Reading an antibody interface one edit at a time

The target is the DUF4160 domain-containing protein from Duganella, with this sequence: MPAILRYKGYKFFFFSNEGLPREPVHVHVQGQGGLAKIWIEPEVTAAHSSGIPAKTMRELVRFVAEHRDYFIDMWKEYFDD
The starting design is an antibody Fv, its heavy and light chains each numbered sequentially from their first residue: VH: QVQLVQSGAEVKKPGSSVKVSCKASGGIDSRYTTSWVRQAPGQGLEWMGWIAPHHRIANYAQKFQGRVIITADESSNTAYMELNSLKSEDTAVYYCAKRVTRIKNTGGGKIRPRFDIWGQGTMVTVSS VL: DIVLTQTPLSLPVSLGDQASISCRSSQSLLNSNGNSFLHWYLQKPGQSPKLLIYKASNRASGVPDRFSGSGSGTDFTLKISRVEAEDLGVYFCSQDYDIPDFTFGAGTKLELK

The two are predicted to dock like this:
């Protein structure tokens, strides 16, 4: 699974979508023993989180929202959109 | 004509800093990253970091975290790499590299690799 | 980190020989669309690296068809069907699969016997 960015000790990456149809744009985050999924379309929101403090999760969501266009561009690159 | 043109060679003393520029021209998409890669004499290639100025994101290799600062001026299509606290081990040719454009109409090979084109290199010599 | 291991490190040839260079990745570079994010570069003496092959098997613009790349996932090969003088130099494989940890092979020096 390719990493697309590291931020505050967290790795941001994409999973392959095994099913059809393709899911909306999102990113996975892993680090510090925690894991999360953050939706990017239609807007940036937390989907799931485990083992990440609430404050850190808010910071990660804000970071993804601030750089939304980067994550969309990287999604298109990895999935040939 | 697609080009990356770097600033000229520098001779530096240990403990000082160097700032290398990389100006892009031609069909180069400013949304794609500009990477900095170095090569010590007789050695292989070592990635240092990248910047995507349109997206306001930079990332650095862990080895260089805290010593390297990569910046860009989007209006002049110029990226900069500054390396601080120079040591003799930092003697190397420093390259910028980036993607030119996406390849359309080639099926699954639509995107050029991140190191598609390279600047001419900037020799930085650190000696006492 | 993804480690790229090239073999051989030095490849002495005569002009006209076939040459073959291997690159092995410690992790798969294959994405879900069947693309392998492994690329080949040639660095001639005193020059910057120049792209030859991208995504394992695609020749870059202006690269002669005597260069070919093959492989997928972890094992990759660059072949030169008939070596010419302009082909001498150091060949690097590179991966951009894992963005914050881009890596290069150590290089294979193609040189005259």
């Amino acid at each position: 699974m390719p990493a697309i960015l590291r931020y505050k000790g967290y790795k941001f990456f994409f999973f392959s979508n095994e099913g059809l149809p393709r899911e909306p744009v999102h990113v996975h985050v892993q680090g510090q023993g925690g894991l999360a999924k953050i939706w990017i379309e239609p807007e940036v929101t937390a989907a799931h989180s485990s083992g990440i403090p609430a404050k850190t999760m808010r910071e990660l969501v804000r970071f993804v929202a601030e750089h939304r266009d980067y994550f969309i561009d990287m999604w298109k690159e990895y999935f040939d959109d | 004509q697609v080009q990356l043109v770097q600033s000229g060679a520098e001779v530096k003393k240990p403990g000082s800093s160097v700032k290398v520029s990389c100006k892009a021209s031609g069909g180069i998409d400013s949304r794609y990253t500009t990477s900095w890669v170095r090569q010590a004499p007789g050695q292989g290639l070592e990635w240092m970091g990248w910047i995507a100025p349109h997206h306001r994101i930079a990332n650095y290799a862990q080895k260089f975290q805290g010593r390297v600062i990569i910046t860009a001026d989007e209006s002049s299509n110029t990226a900069y790499m500054e390396l601080n606290s120079l040591k003799s081990e930092d003697t190397a040719v420093y390259y910028c590299a980036k993607r030119v454009t996406r390849i359309k109409n080639t099926g699954g090979g639509k995107i050029r690799p991140r190191f598609d084109i390279w600047g001419q290199g900037t020799m930085v010599t650190v000696s006492s | 980190d993804i480690v790229l291991t090239q073999t051989p490190l030095s490849l002495p040839v005569s002009l006209g020989d076939q040459a073959s260079i291997s690159c092995r990745s410690s992790q798969s570079l294959l994405n879900s669309n069947g693309n392998s994010f492994l690329h080949w570069y040639l660095q001639k003496p005193g020059q910057s690296p120049k792209l030859l092959i991208y995504k394992a098997s695609n020749r870059a613009s202006g690269v002669p068809d005597r260069f070919s790349g093959s492989g997928s996932g972890t094992d990759f090969t660059l072949k030169i069907s008939r070596v010419e003088a302009e082909d001498l130099g150091v060949y690097f494989c590179s991966q951009d699969y894992d963005i914050p940890d881009f890596t290069f092979g150590a290089g294979t020096k193609l040189e005259l016997k």
Nobody has measured binding here; the structures and the effects of every edit alike are computed by a structure prediction model.

Suppose light I99P were present. Would this binder be predicted to become a poorer binder of the target?

Result: Yes, a much poorer one is predicted, so the parent sequence stays as it is. Light I99, in the third light-chain loop, pairs backbone to backbone with target A3 and rests its side chain on target I4, M74 and Y78. With P99 the model settles on no reliable placement, so no new contacts can be read. Proline is rigid and lacks the backbone hydrogen other residues carry, which may be why it cannot sustain that pairing.

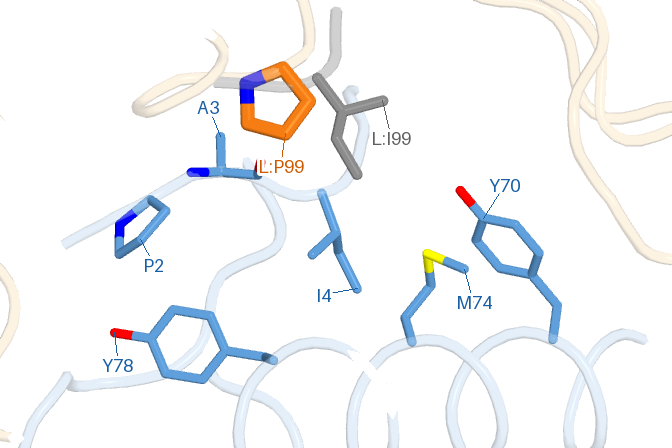
Close-up of light I99P, with the old side chain in gray, the new one in orange and target residues P2, A3, I4, Y70, M74 and Y78 in blue. These views use one predicted model apiece and draw its polar contacts as dashes; the text counts only contacts that most of the models share.

When you have a moment, I would like to know how the variant with light N31L and light D101S compares with the parent sequence in its predicted affinity for the target.

Result: It is predicted to match the parent closely, and neither edit is kept. In the first light-chain loop, N31 only grazes target Y78, whereas L31 lies against target P2, S16, Y78 and F79. Neighboring light S32 also gains a backbone pairing with target S16 and a contact with N17. In the third loop, D101 gives up its salt bridge with target R6, and S101 merely brushes that residue. The new greasy contact may offset the lost charge pair, but the edits came together and cannot be scored apart.

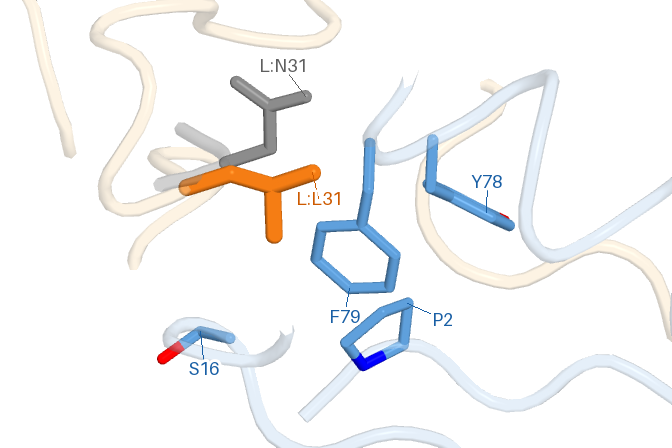
Close-up of light N31L beside target P2, S16, Y78 and F79.

Does the light N33L variant lose predicted affinity for the target?

Result: Yes, a large loss is predicted, and the parent sequence stands. N33 sits in the first light-chain loop, where it has only marginal contact with target Y78 and F79. The L33 candidate gets no dependable placement. Leucine swaps a polar side chain for a greasy one, yet such slight starting contacts do not explain so large a drop.

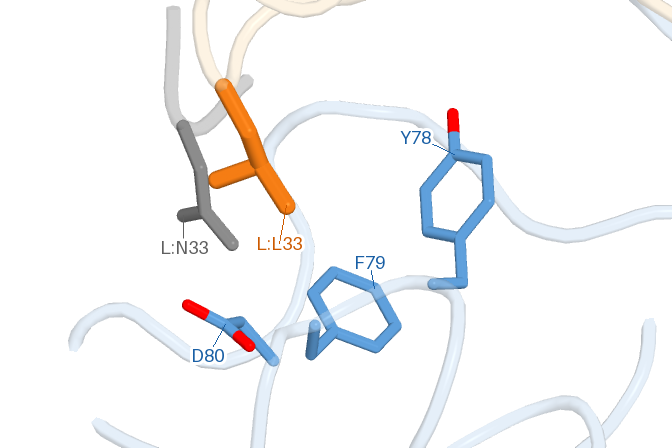
Close-up of light N33L near target Y78, F79 and D80.

Does the light F37L variant retain less predicted affinity for the target than the parent sequence?

Result: No, it is predicted to retain about the same, and the parent is left unchanged. F37, at the end of the first light-chain loop, lies against target Y78; the smaller L37 has no lasting contact with the target. Light Y97 also loses its side-chain hydrogen bond to the backbone of target M1, along with its contact there. Why these losses cost so little is not clear from the contacts.

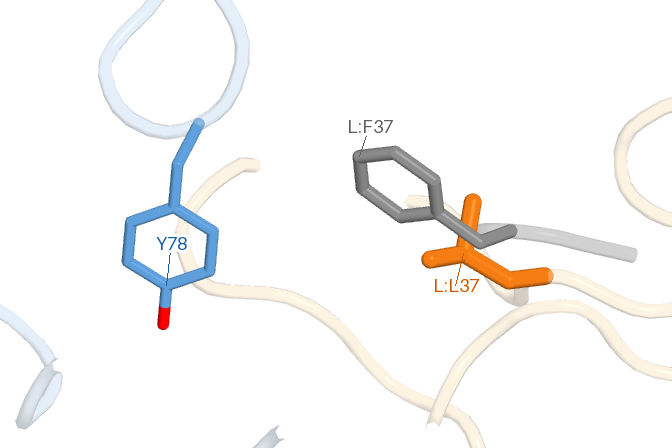
Close-up of light F37L near target Y78.

Would heavy I57K together with heavy I111K be predicted to sacrifice binding strength?

Result: Yes, a great deal of strength is predicted to go, and both edits are dropped. I57, in the second heavy-chain loop, nestles against target L5, H67 and Y70, while I111, in the third, contacts target E77. The model finds no trustworthy placement for the double lysine candidate. A charged lysine is probably a poor guest beside L5 and Y70. Near E77 its charge is at least opposite, but that does not rescue the pair, and the share of each edit is unknown.

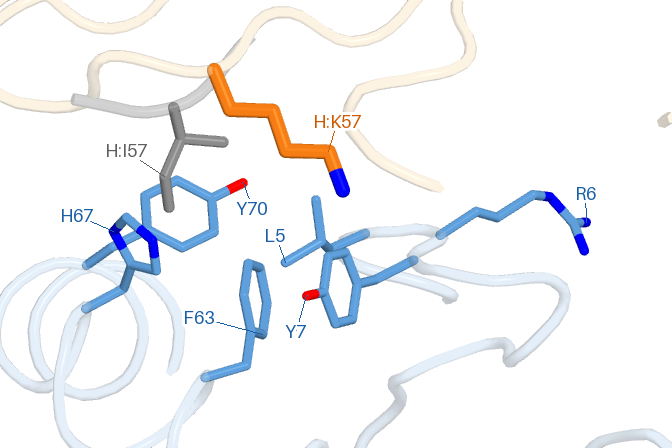
Close-up of heavy I57K, laid onto the parent's pose, near target L5, R6, Y7, F63, H67 and Y70.

Does heavy H55Y make this binder stickier to the target, as far as the model can tell?

Result: Yes, stickier by prediction, and plainly so. Y55 joins the parent sequence. H55, in the second heavy-chain loop, contacts target D69 and Y70, with side-chain hydrogen bonds to the backbone of Y70 and to D73. Y55 gives up the bond to the Y70 backbone, keeps the one to D73, and now rests against D73 as well as D69 and Y70. The larger aromatic ring probably offers more contact surface, enough to outweigh the lost bond.

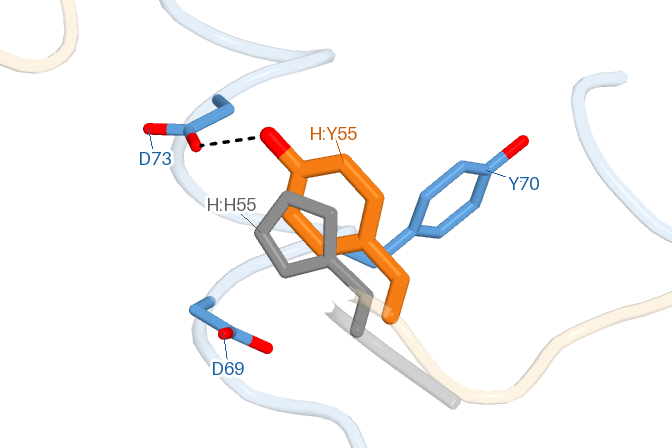
Close-up of heavy H55Y near target D69, Y70 and D73.

Suppose light P100I were present. Would this binder be predicted to become a poorer binder of the target?

Result: No, about as good as before is the prediction, and P100 remains in the parent. P100, in the third light-chain loop, touches target A3, I4, L5 and R6 and makes a backbone hydrogen bond to R6. I100 drops that bond but keeps all four contacts and adds K11. Elsewhere, light N31, N33 and D98 gain side-chain hydrogen bonds to the target's backbone, while the salt bridges of light D98 with K11 and light D101 with R6 disappear, as does the backbone bond of heavy R112 to E77. Both side chains are nonpolar, which may be why the swap is tolerated.

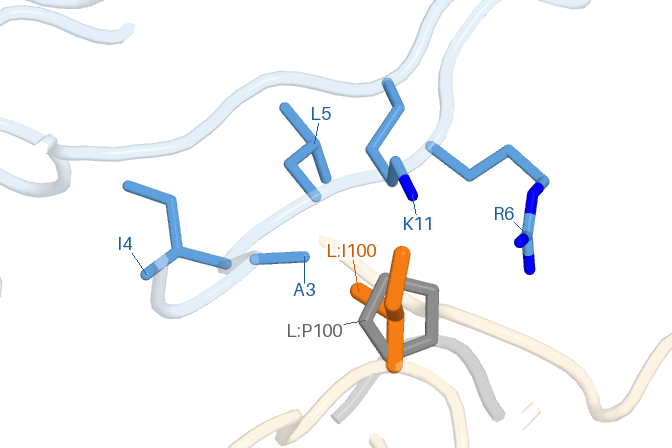
Close-up of light P100I near target A3, I4, L5, R6 and K11.

When you have a moment, I would like to know how the heavy I111V variant compares with the parent sequence in its predicted affinity for the target.

Result: It is predicted to fall short, and I111 stays. In the current parent, I111 of the third heavy-chain loop lies against target Y70, D73 and M74 and makes a backbone hydrogen bond to E77. V111 only skims E77. Heavy R112 loses its backbone bond to E77 and light N33 its side-chain bond to the backbone of Y78, though light D98 gains one to the backbone of A3. Valine is one carbon smaller, so it probably fills this spot less well.

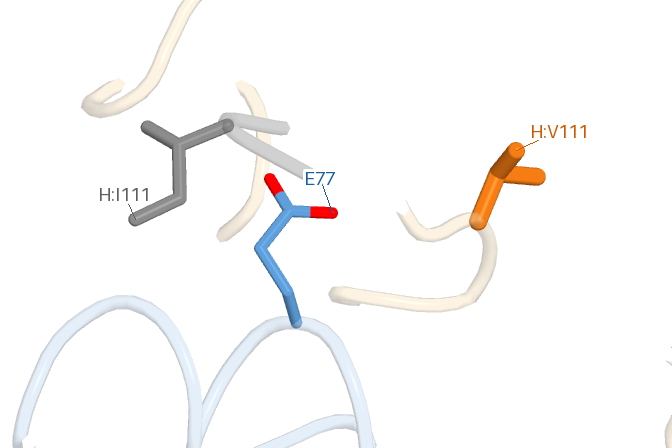
Close-up of heavy I111V near target E77, with the old binder laid onto the new pose.

Does the variant with heavy I57L and light N31A lose predicted affinity for the target?

Result: No, it is predicted to gain affinity, a plain improvement, and both edits enter the parent sequence alongside Y55. L57 keeps the contacts of I57 with target L5, H67 and Y70 and adds F63. A31 still touches target Y78, as N31 did. Nearby, light S32 reaches F79, and light N33 gains a side-chain hydrogen bond to the backbone of E77 and a backbone pairing with Y78. In exchange, heavy I111 loses its contacts with D73 and M74 and its backbone bond to E77. The extra greasy contact with F63 may help, but the gain belongs to the pair.

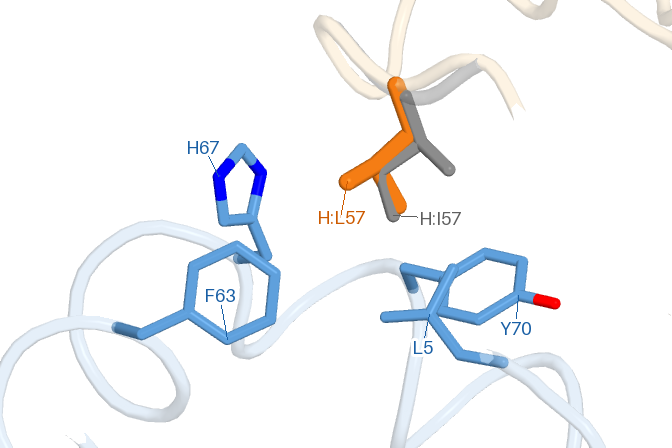
Close-up of heavy I57L near target L5, F63, H67 and Y70.

Does the heavy L57Q variant retain less predicted affinity for the target than the parent sequence?

Result: Yes, far less is predicted, and L57 is kept. L57 sits among target L5, F63, H67 and Y70, and with Q57 the model no longer commits to a placement. This edit stands alone, so the loss can be pinned on it. The likely reason is polarity: glutamine's amide is a poor match for the greasy surroundings that suit leucine.

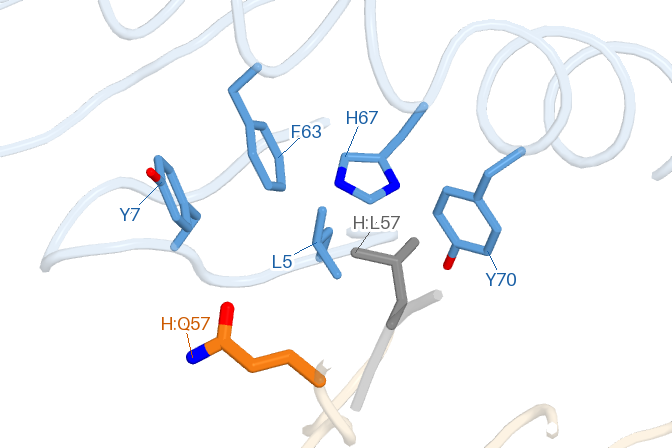
Close-up of heavy L57Q, laid onto the parent's pose, near target L5, Y7, F63, H67 and Y70.

Would heavy L57Q together with light N33Y be predicted to sacrifice binding strength?

Result: Yes, heavily, by prediction, and the parent sequence is unchanged. Besides the L57 contacts just described, this candidate alters N33, whose side chain now hydrogen-bonds to the backbone of target E77, Y78 and D80, and whose own backbone pairs with Y78. No reliable placement emerges for Q57 and Y33 together. Since polar Q57 alone already brings a large predicted loss, it is a sufficient explanation, and what Y33 contributes stays hidden.

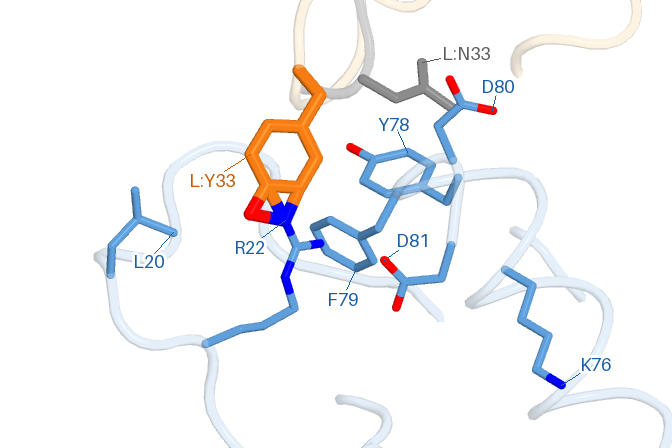
Close-up of light N33Y near target L20, R22, K76, Y78, F79, D80 and D81.

Do heavy R56Q and heavy R102F together make this binder stickier to the target, as far as the model can tell?

Result: No, less sticky is the prediction, and both arginines stay. R56, in the second heavy-chain loop, forms a salt bridge with target D69 and a side-chain hydrogen bond to the backbone of E66; Q56 keeps only a faint contact with H67. R102, in the third loop, is just within reach of E77, and F102 has no stable contact at all. Glutamine carries no charge, so it cannot replace the salt bridge. That probably matters most, though the edits were not separated.

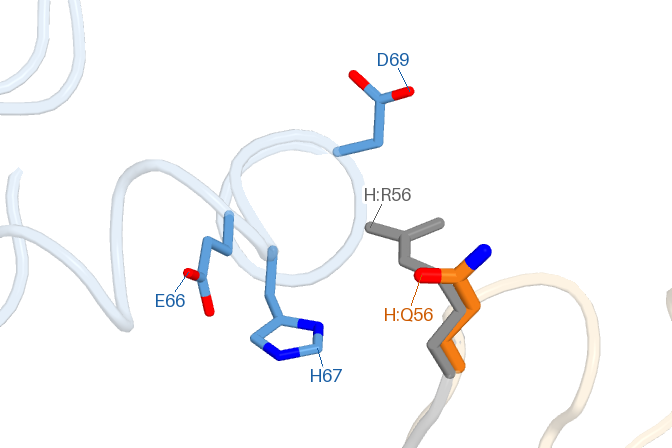
Close-up of heavy R56Q near target E66, H67 and D69.

Suppose heavy L57Y were present. Would this binder be predicted to become a poorer binder of the target?

Result: Yes, a far poorer one is predicted, and L57 holds its place. Again the contacts with target L5, F63, H67 and Y70 are at stake, and again the model gives no dependable placement for the new residue. Tyrosine is aromatic, but it is also bulkier than leucine and carries a polar hydroxyl, either of which may make it unwelcome here.

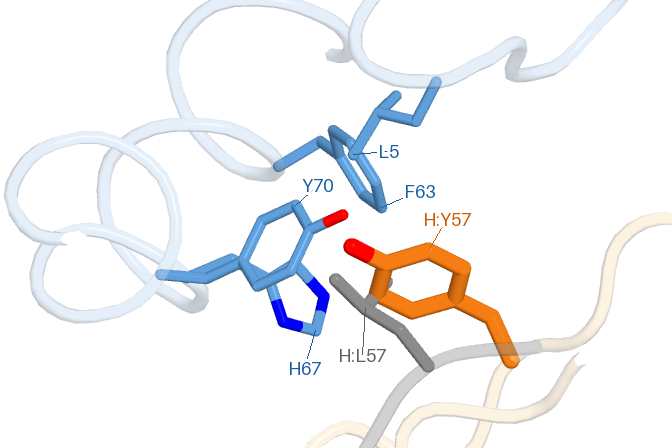
Close-up of heavy L57Y near target L5, F63, H67 and Y70.

When you have a moment, I would like to know how the variant with heavy Y55H and light A31D compares with the parent sequence in its predicted affinity for the target.

Result: It is predicted to fall far short, and the parent sequence stands. H55 keeps the backbone hydrogen bond to target H67, the bond to D73 and the contacts with D69 and Y70, but no longer rests against D73. D31 leaves Y78 for P2. The whole binder moves on the target: heavy I111 regains Y70, M74 and a backbone bond to E77, while heavy R56 loses its bond to the E66 backbone, light N33 its bond to the E77 backbone, and light S32 its contact with F79. The smaller histidine ring may cover less of the target, but the loss cannot be divided between the edits.

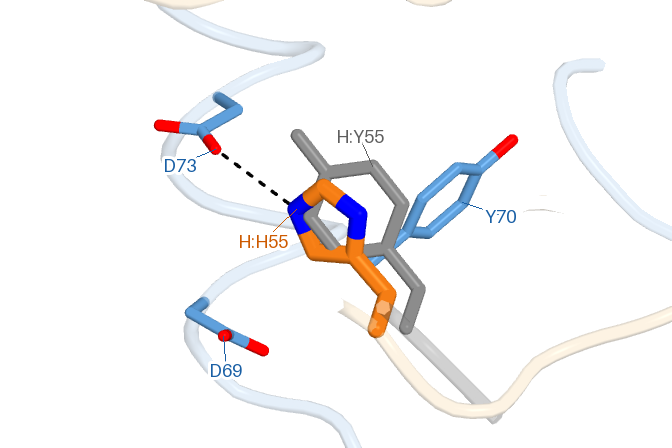
Close-up of heavy Y55H near target D69, Y70 and D73.

Does the variant with heavy R114K and light I99E lose predicted affinity for the target?

Result: Yes, a plain loss is predicted, and neither edit is adopted. R114, in the third heavy-chain loop, only skirts target M74 and E77, and K114 has no lasting contact. E99 touches target A3 and I4 and makes a backbone hydrogen bond to R6, but the backbone pairing of I99 with A3 and its contact with M74 are gone. The binder's placement moves too, costing light S32 its contact with F79 and light N33 its bonds to E77 and Y78. A charged glutamate probably suits I4 and M74 less well than isoleucine, though the two edits remain entangled.

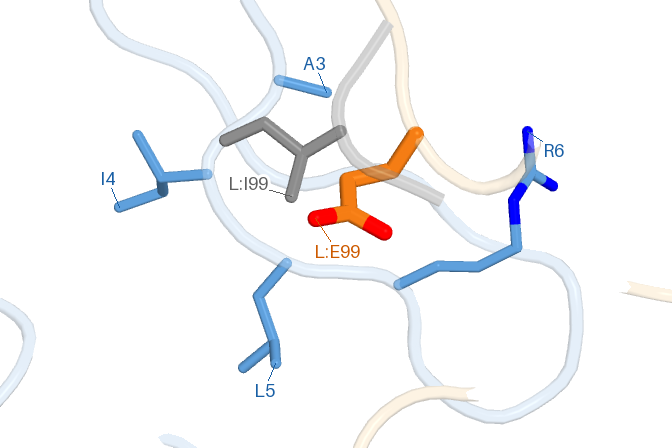
Close-up of light I99E near target A3, I4, L5 and R6, with the old binder laid onto the new pose.

Does the variant with heavy Y55H and light A31N retain less predicted affinity for the target than the parent sequence?

Result: Yes, far less is predicted, and Y55 and A31 remain. Both edits put back starting residues, leaving L57 as the only carried change. H55 once more loses the contact with target D73, while N31 still touches Y78. Light S32 drops F79, and light N33 loses its side-chain bond to the E77 backbone and its backbone pairing with Y78. The smaller ring at 55 is again a plausible contributor, but its share is unresolved.

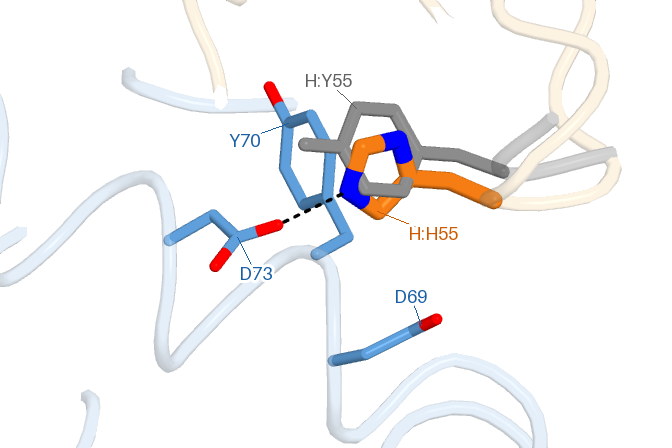
Close-up of heavy Y55H, here paired with light A31N, near target D69, Y70 and D73.

Would heavy V100P be predicted to sacrifice binding strength?

Result: No, strength is predicted to be preserved, and V100 is left in place. Neither V100 nor P100, in the third heavy-chain loop, has a stable contact with the target. The one recorded difference is that light I99 now touches target Y78. With nothing at position 100 leaning on the target, there is probably little there to lose.

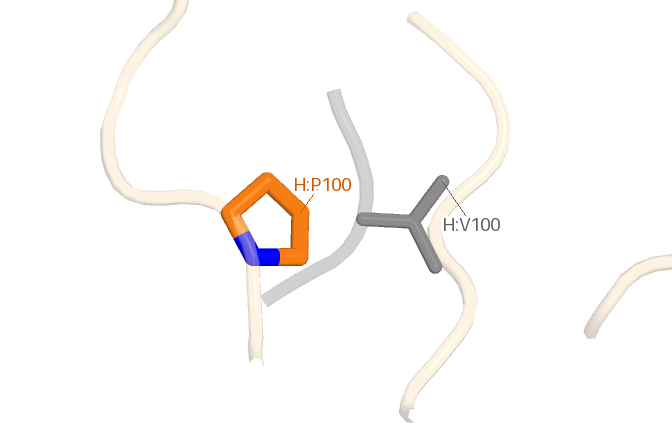
Close-up of heavy V100P, with no target residue close enough to be drawn.

Does light P100Y make this binder stickier to the target, as far as the model can tell?

Result: No, less sticky is the prediction, and P100 stays. Y100 still touches target A3, L5 and R6 but loses I4 and the backbone hydrogen bond to R6. Heavy W50 loses L5, and light D101 its salt bridge with R6, while heavy R112 gains a salt bridge with E77. I100 also went without the two R6 bonds at no predicted cost, so those losses alone are a weak explanation. Tyrosine's extra bulk may fit this spot poorly.

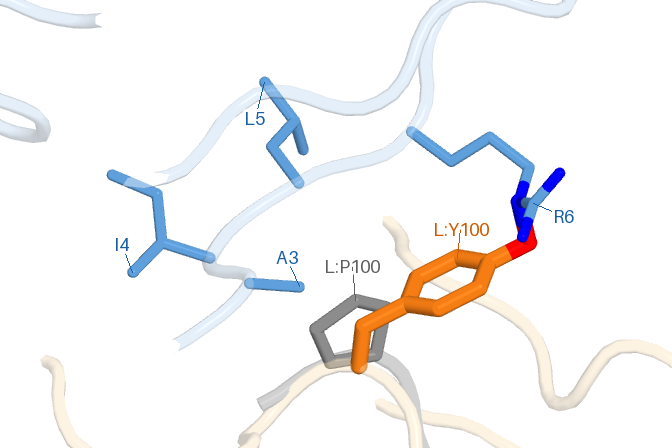
Close-up of light P100Y near target A3, I4, L5 and R6.

The overall best is therefore the parent sequence as it now stands, with heavy H55Y, heavy I57L and light N31A. It is predicted to bind far better than the starting design: VH: QVQLVQSGAEVKKPGSSVKVSCKASGGIDSRYTTSWVRQAPGQGLEWMGWIAPHYRLANYAQKFQGRVIITADESSNTAYMELNSLKSEDTAVYYCAKRVTRIKNTGGGKIRPRFDIWGQGTMVTVSS VL: DIVLTQTPLSLPVSLGDQASISCRSSQSLLASNGNSFLHWYLQKPGQSPKLLIYKASNRASGVPDRFSGSGSGTDFTLKISRVEAEDLGVYFCSQDYDIPDFTFGAGTKLELK

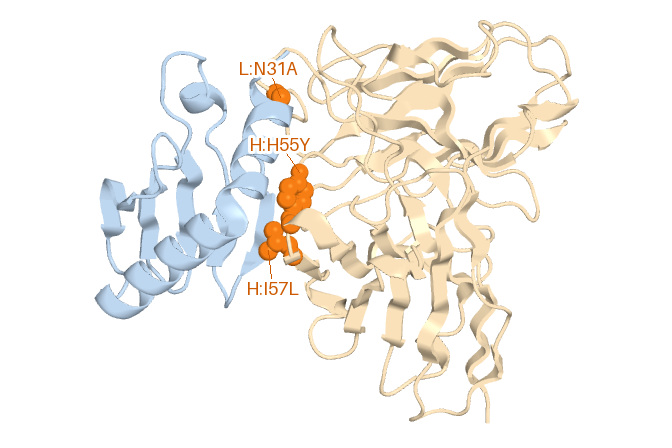
The whole final complex, with the target in pale blue, the binder in pale orange and the side chains that differ from the start as orange spheres.

What does this target want from a binder? The predictions favor a greasy, mid-sized side chain at heavy 57, facing target L5, F63, H67 and Y70. Leucine and isoleucine serve there; glutamine and tyrosine each bring a large predicted loss on their own, and lysine did so alongside a second lysine. At heavy 55, beside D69, Y70 and D73, tyrosine is favored over histidine. At heavy 111, isoleucine is favored over valine. Heavy R56 faces acidic D69, and keeping its positive charge looks sensible, though it was only tested together with R102F.

On the light chain, position 99 favors isoleucine, which joins backbone pairing with A3 to greasy contact. Proline is best avoided, and glutamate looks unpromising, though it was tried only with R114K. Position 100 accepts proline or isoleucine but not tyrosine. At position 33, asparagine is worth keeping: leucine is predicted to be very costly, and tyrosine was never judged alone. Alanine at 31 belongs to the best design, but its own share is unproven.

Other places look forgiving. Light F37L and heavy V100P change little in the predictions, and the salt bridge of light D101 with R6 can vanish without a net predicted cost when other contacts change too. Heavy W50, N59 and R99 and light Y97 and D98 also touch the target, but none was edited, so their importance remains open.